Target: anti-sigma factor antagonist from Dactylosporangium, possibly a single domain of it: MNSDRRSGSGLTITAAAGPGGVVLVASGALDYHSSEHFAAAVNEAFADGAAELVAELSALSYCDSSGVAALVRAHKQAMREGRRFVVRNPDTTLSRVLALTGLDSVLTIEH

Starting nanobody (VHH), numbered sequentially along the chain: QVQLQESGGGLVQAGGSLRLSCAASGRISSSSIMAWFRQTPGKEREFVAAISWSGGLLLYADSVKGRLTISRGNAKNTVSLQMNVLKPDDTAVYYCAAIEPEPGEPSVYWGQGTQVTVSS

The two are predicted to dock like this:
Amino acid sequence: MNSDRRSGSGLTITAAAGPGGVVLVASGALDYHSSEHFAAAVNEAFADGAAELVAELSALSYCDSSGVAALVRAHKQAMREGRRFVVRNPDTTLSRVLALTGLDSVLTIEH
Amino acid sequence: QVQLQESGGGLVQAGGSLRLSCAASGRISSSSIMAWFRQTPGKEREFVAAISWSGGLLLYADSVKGRLTISRGNAKNTVSLQMNVLKPDDTAVYYCAAIEPEPGEPSVYWGQGTQVTVSS
Repeated sequence: MNSDRRSGSGLTITAAAGPGGVVLVASGALDYHSSEHFAAAVNEAFADGAAELVAELSALSYCDSSGVAALVRAHKQAMREGRRFVVRNPDTTLSRVLALTGLDSVLTIEH
Repeated sequence: QVQLQESGGGLVQAGGSLRLSCAASGRISSSSIMAWFRQTPGKEREFVAAISWSGGLLLYADSVKGRLTISRGNAKNTVSLQMNVLKPDDTAVYYCAAIEPEPGEPSVYWGQGTQVTVSS
């Protein structure tokens, strides 16, 4: 298993083919230190022509306000470019934050 | 461990403006989400707007987009809600909240609320 316990921050993103485009499997922490790494992966997928981008979060161990902001930015970029962005398998903590902020009615969330 | 104090509510005519402030004391992490909610009698609290101390989060409920603006205030540990073009439907108690991500379930801290009344 790829270790994502690097000191400071650690986010590992693996891109895989999905039914409508690309699945980004994220593991480790999506936080202030890693949010630009996530954004770059999103940009690459859309630049390569993906019509749909899935952020698979089942292996994500931590997500704070910077991570939430990164998810929102990906959503907004998808809207601007006529693409779909899907958040898949957020954990209990993230799901509750999304519900409190009303983002569960804005983002497309799957389980 | 976080205490929140709202100010700036009051009575205003429809079409008018108010500026709400929320001062936070105690420890607020850079990963925190600061938010405004509102509540009318007999209804659940409704999300209005959110901002992060860092990380670029800025969110609005659809019902308030273009009319209400959340920002960090000029004073330390303060968030503000600028409320323009107010409608009678905006009448509510407005609460400031601090949402701290934590394993399991986030911690949510609430202020005491400030009344906003918009008369026609």

All structures and binding effects described here are computed, and none has been measured.

## Design 1: I33L

With I33L in CDR1, predicted affinity rises. Leucine rests against target Ser65 just as isoleucine did, but the binder's Ser31 and Ser32 gain hydrogen bonds with that residue, and its Ser54 gains one to target Ser66. Moving the side-chain branch away from the backbone may help the loop settle. This becomes the working design.

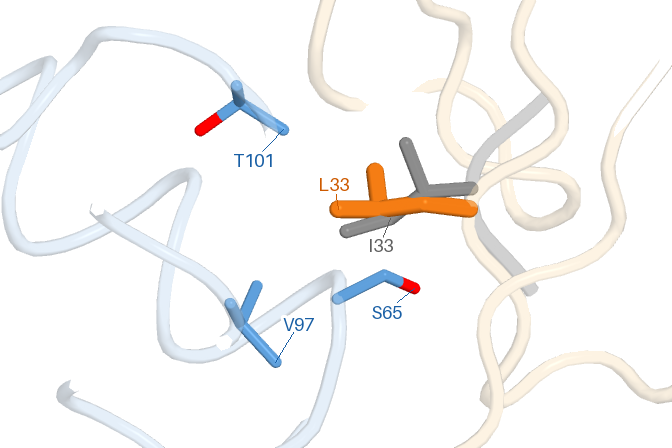
I33L near target Ser65, Val97 and Thr101, with the old side chain gray, the new one orange and target residues blue. Throughout, dashed lines are the polar contacts of just the one model drawn; only those that persist from model to model count as bonds in the text.

## Design 2: S31N+P106I

S31N+P106I is a much poorer predicted binder, with no reliable placement on the target. In the working design, CDR1's Ser31 touches target Asp64 and hydrogen-bonds to Ser65, while CDR3's Pro106 lies against target Thr93, Arg96 and Val97. Either larger replacement could be responsible.

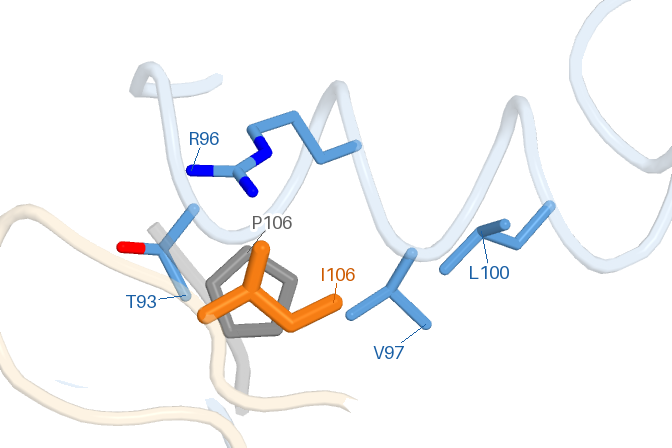
P106I with target Thr93, Arg96, Val97 and Leu100.

## Design 3: L33K+S52I+L57Y

Predicted binding is sharply reduced by L33K+S52I+L57Y, and the docking becomes uncertain. Binder Leu33 and Ser52 both sat against target Ser65, and Leu57 in CDR2 covered the helical Val68, Ala69 and Val72. Adding a charge and extra bulk to this snug region may be too much, though the substitutions cannot be judged separately.

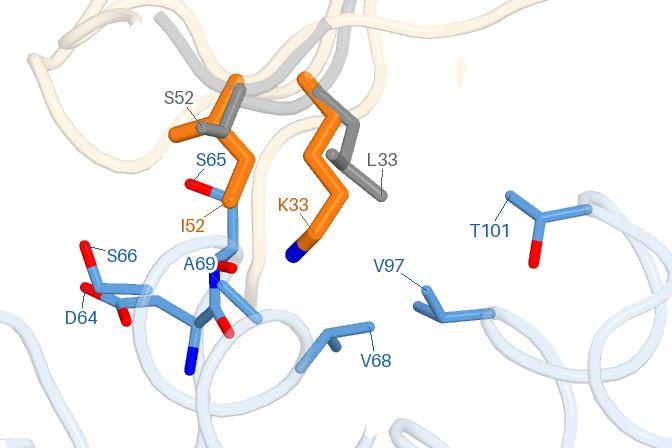
L33K and S52I, laid onto the earlier design's pose, near target Ser65, Val68 and Ala69.

## Design 4: S30V+L33Y

Predicted affinity falls with S30V+L33Y. Binder Val30 makes a backbone hydrogen bond to target Ser65, and Tyr33 reaches past Ser65 to Val68 and Val97. However, the binder's Leu57 loses target Val68 and its Pro101 loses Tyr62, so the large ring may be gaining contacts by displacing its neighbors.

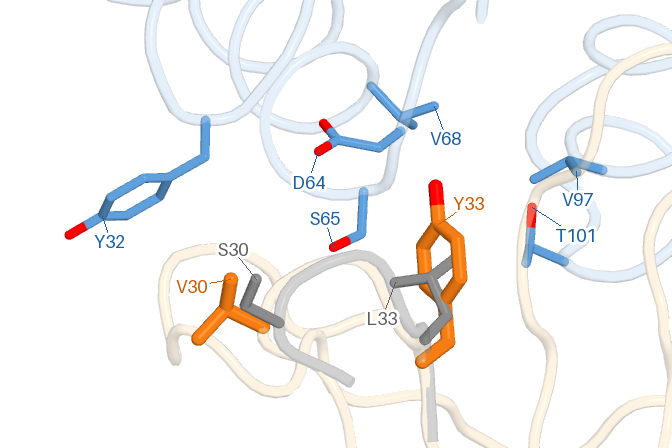
L33Y and S30V with target Asp64, Ser65, Val68 and Val97.

## Design 5: S32A+W53H+E105S

S32A+W53H+E105S makes a far poorer predicted binder that finds no dependable binding position. Binder Ser32 and Glu105 had backbone hydrogen bonds to target Ser65 and Thr93 respectively, and Trp53 only grazed Ser65. The damage could be indirect, through loop shape, and no single substitution can be blamed.

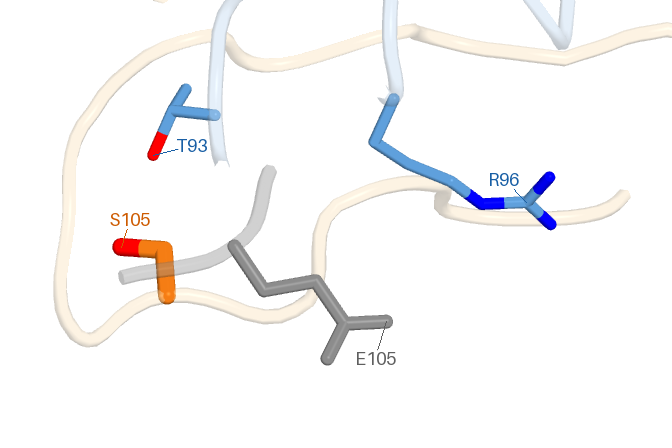
E105S, laid onto the earlier design's pose, beside target Thr93 and Arg96.

## Design 6: P106V

P106V leaves predicted binding essentially unchanged. Valine keeps proline's contacts with target Arg96 and Val97 but not Thr93, and binder Glu102 and Gly104 lose their backbone hydrogen bonds to Thr93. Binder Pro103 takes over from Pro101 against target Tyr62. CDR3 seems to rearrange at little net cost, and the working design keeps Pro106.

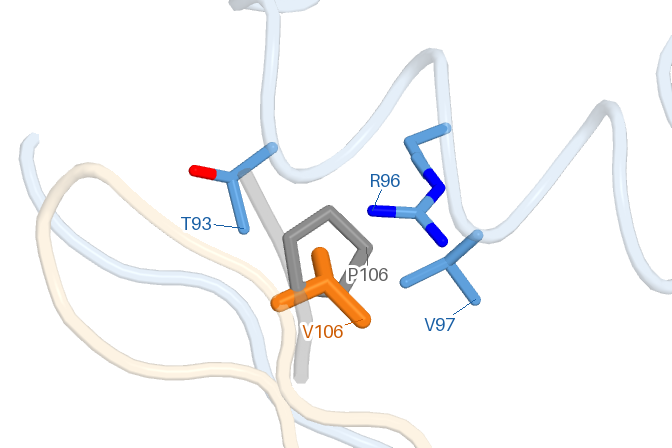
P106V against target Thr93, Arg96 and Val97.

## Design 7: S54W+G56P

With S54W+G56P in CDR2, predicted binding is reduced. Binder Ser54 hydrogen-bonded to target Ser66, whereas tryptophan finds no stable partner. Pro56, like the glycine before it, only skims target Ala69. The lost bond or proline's restricted backbone could account for the drop.

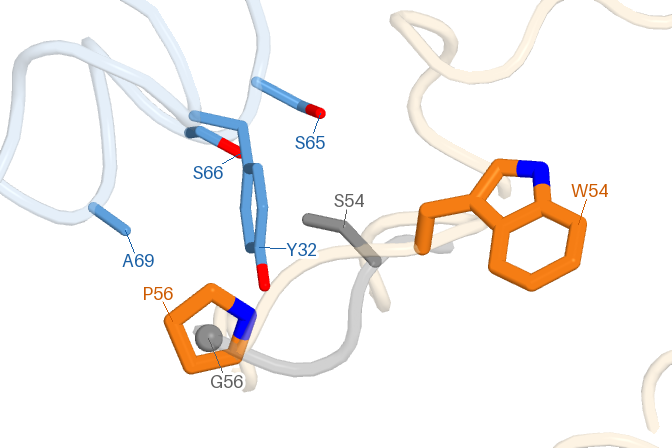
S54W and G56P near target Ser65, Ser66 and Ala69.

## Design 8: S52D

Predicted affinity falls steeply with S52D alone. Serine fitted against target Ser65, but aspartate hardly reaches it. The bond from binder Ser54 to target Ser66 disappears, as does the contact of binder Pro101 with target Tyr62. With the loops as they stand here, the carboxylate seems to unsettle the fit.

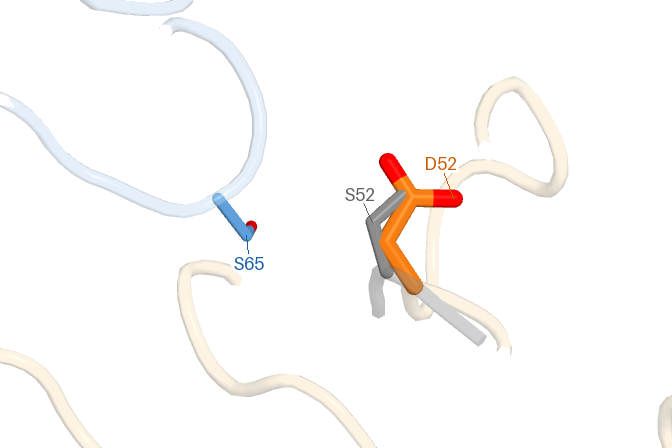
S52D beside target Ser65.

## Design 9: G104L

G104L gives a much poorer predicted binder, whose position on the target is unresolved. Gly104 in CDR3 made a backbone hydrogen bond to target Thr93. Glycine allows backbone angles and close approaches that leucine does not, and this loop probably needs that freedom.

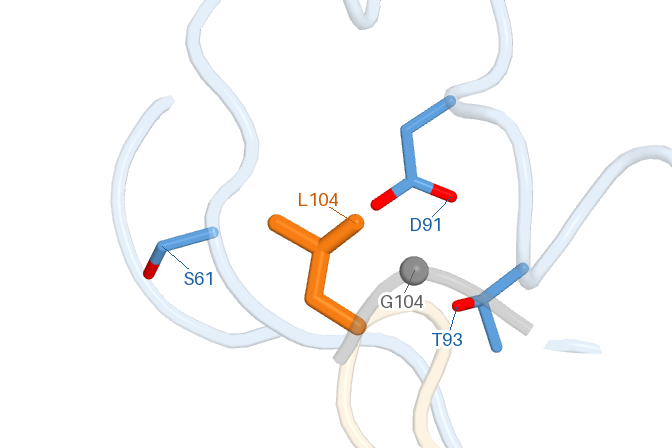
G104L, laid onto the earlier design's pose, near target Ser61, Asp91 and Thr93.

## Design 10: S31N+E105N

For S31N+E105N, predicted binding is greatly reduced and no convincing complex emerges. The substitutions fall on binder residues that hydrogen-bonded to target Ser65 and Thr93 respectively. S31N also appears in design 2, which makes it a suspect, but it has not been tested alone.

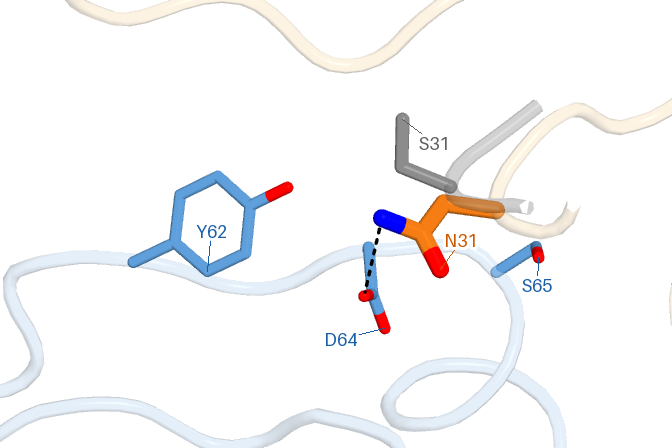
S31N with target Tyr62, Asp64 and Ser65.

## Design 11: S30R+P101F+P106V

Predicted affinity rises sharply with S30R+P101F+P106V. Binder Pro101 touched target Tyr62 and Asp64, and Phe101 extends this to Ser65 and Val97, bridging a target loop and a helix. Binder Val106 lies on target Thr93 and Val97 and forms a backbone hydrogen bond to Arg96, while Arg30 remains peripheral. Binder Pro103 picks up target Tyr62, although Ser54 and Glu102 lose their hydrogen bonds.

Since P106V alone was neutral, the aromatic ring is the likeliest contributor, but it is not isolated here. All three substitutions enter the working design.

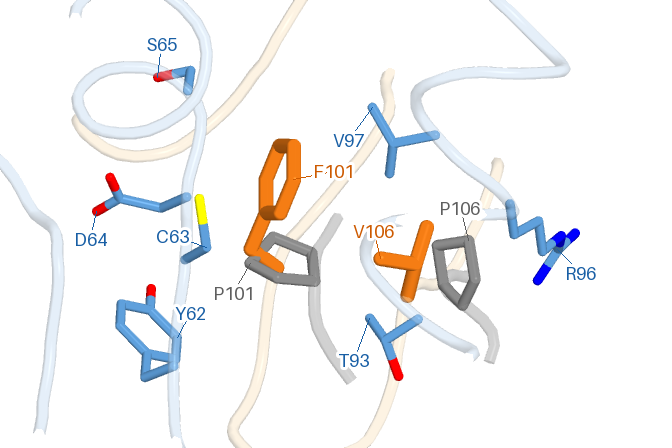
P101F and P106V with target Tyr62, Asp64, Ser65, Arg96 and Val97.

## Design 12: L59F+E105D

L59F+E105D is a far poorer predicted binder. Phe59 in CDR2 meets target Thr101 and Leu103, as leucine did, and binder Ile99 gains target Leu100. Binder Asp105, however, lacks the backbone hydrogen bond that Glu105 made to target Thr93. That loss or an awkward fit of the ring could contribute.

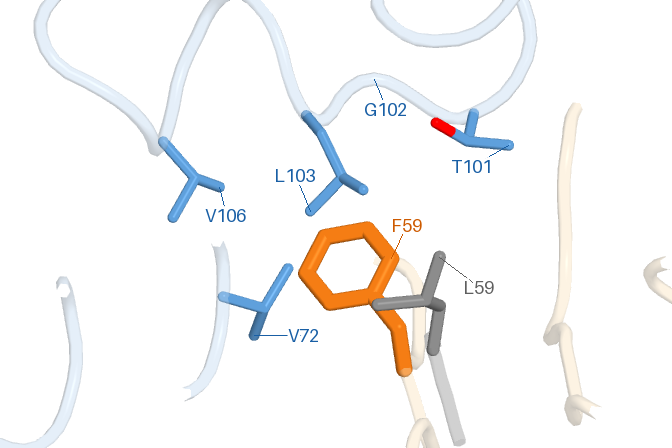
L59F near target Val72, Thr101 and Leu103.

## Design 13: L59M

L59M by itself greatly reduces predicted binding. Methionine touches the same target Thr101 and Leu103, so the contacts do not explain the drop. Taken with design 12, it suggests that leucine's compact, branched shape matters more than hydrophobicity alone.

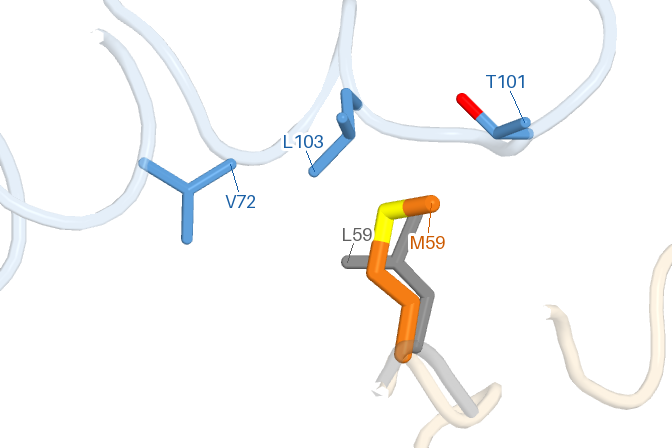
L59M with target Val72, Thr101 and Leu103.

## Design 14: L33M+F101S

Predicted affinity falls a long way with L33M+F101S. Binder Met33 adds target Val68 to its Ser65 contact, and binder Ile99 and Val106 gain target Leu100 and Arg96 respectively. But Ser101 only brushes the patch around target Tyr62 and Val97 that phenylalanine covered. Removing the ring is the more plausible cause.

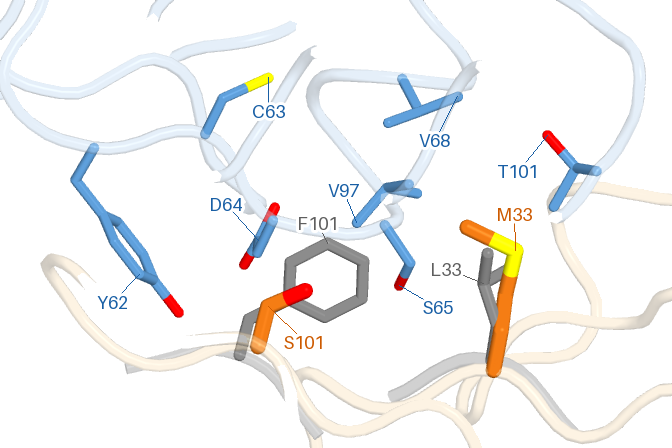
F101S and L33M with target Tyr62, Ser65, Val68 and Val97.

## Design 15: S52D+E105S

Predicted binding is improved by S52D+E105S. Binder Asp52 lies only loosely by target Ser65 and Ala69, Ser105 gives up the backbone hydrogen bond to target Thr93, and binder Val106 gains side-chain contact with target Arg96. These changes offer little explanation for the gain.

Both substitutions featured in much poorer predicted binders earlier, so context evidently matters. The Ser54 bond that S52D disrupted in design 8 is already gone, and removing Glu105 may offset the added negative charge. The pair joins the working design.

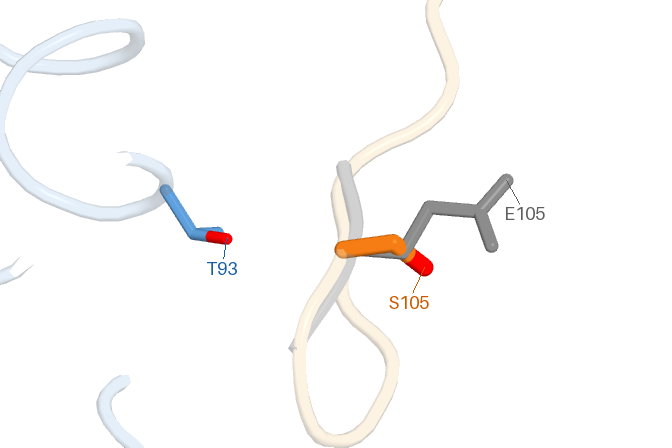
E105S beside target Thr93.

## Design 16: L57Y+I99M

With L57Y+I99M, predicted affinity falls heavily. Binder Tyr57 keeps leucine's contacts with target Ala69 and Val72, and Met99 reaches target Leu100. Yet the binder's framework Phe47 loses Leu100, its Leu59 loses target Thr101, and its Val106 loses side-chain contact with Arg96. Either the bulkier ring or the longer methionine may be pushing the surfaces apart.

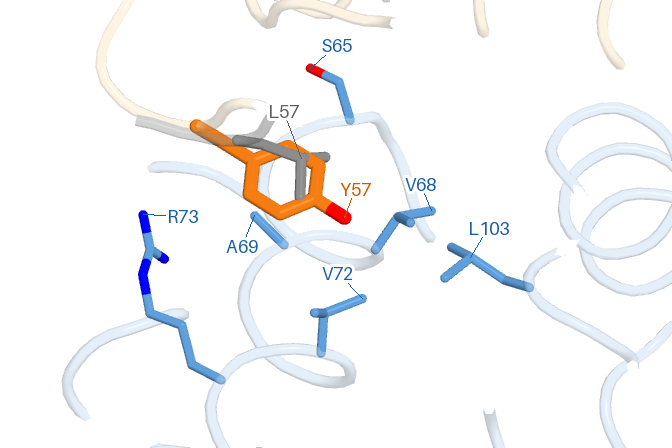
L57Y near target Val68, Ala69 and Val72.

## Design 17: S32T+F101M+S105G

S32T+F101M+S105G yields a poorer predicted binder. Binder Met101 stays well engaged, touching target Asp64, Val68, Leu94 and Val97 and making a backbone hydrogen bond to Tyr62. Binder Thr32 loses its bond to target Ser65, though Arg30 gains one, and Gly105 stays marginal. Framework Phe37 and Phe47 both leave target Leu100, and binder Gly104 loses its bond to target Thr93. These scattered losses suggest a shifted pose, without singling out a cause.

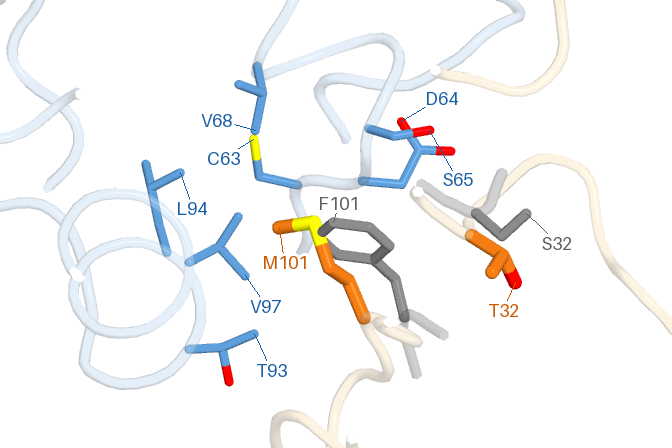
F101M and S32T with target Asp64, Ser65, Val68, Leu94 and Val97.

## The final design

Design 15 is the best overall, a far better predicted binder than the start, with a confidently modelled interface. It carries S30R+I33L+S52D+P101F+E105S+P106V: QVQLQESGGGLVQAGGSLRLSCAASGRISRSSLMAWFRQTPGKEREFVAAIDWSGGLLLYADSVKGRLTISRGNAKNTVSLQMNVLKPDDTAVYYCAAIEFEPGSVSVYWGQGTQVTVSS

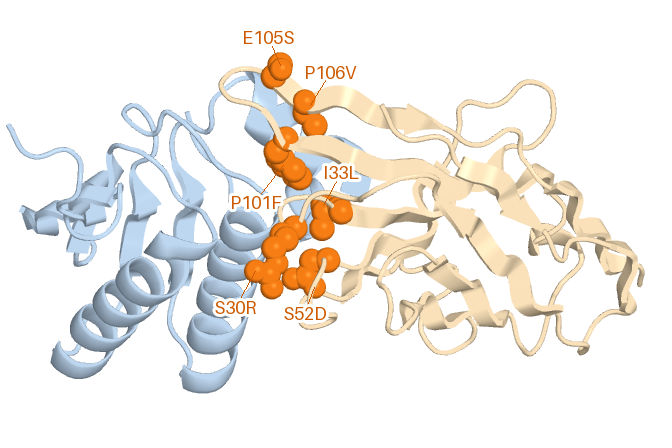
The whole final complex, with the target pale blue, the binder pale orange and side chains that differ from the start as orange spheres.

## What this target wants

The predictions favor a binder that hydrogen-bonds to target Ser65 and Thr93 and covers the nearby nonpolar surface closely. In CDR1, that means serines at 31 and 32 and leucine at 33. In CDR2, it means Leu57 on target Ala69 and Val72, and Leu59 on target Thr101 and Leu103. Framework Phe37 and Phe47 cover target Leu100.

In CDR3, they favor phenylalanine at 101 to span target Tyr62 through Ser65 and Val97, Pro103 against Tyr62, glycine at 104 beside Thr93, and a compact valine or proline at 106 against Arg96 and Val97.

The clearest things to avoid are leucine at binder position 104 and methionine at 59. Combined substitutions also argue, less directly, against asparagine at 31, tyrosine at 33 or 57, and a small polar residue at 101. Asp52 is favored only alongside Ser105 in the Phe101-containing design. Extra contacts at one position tend not to improve predicted binding when neighboring residues lose theirs.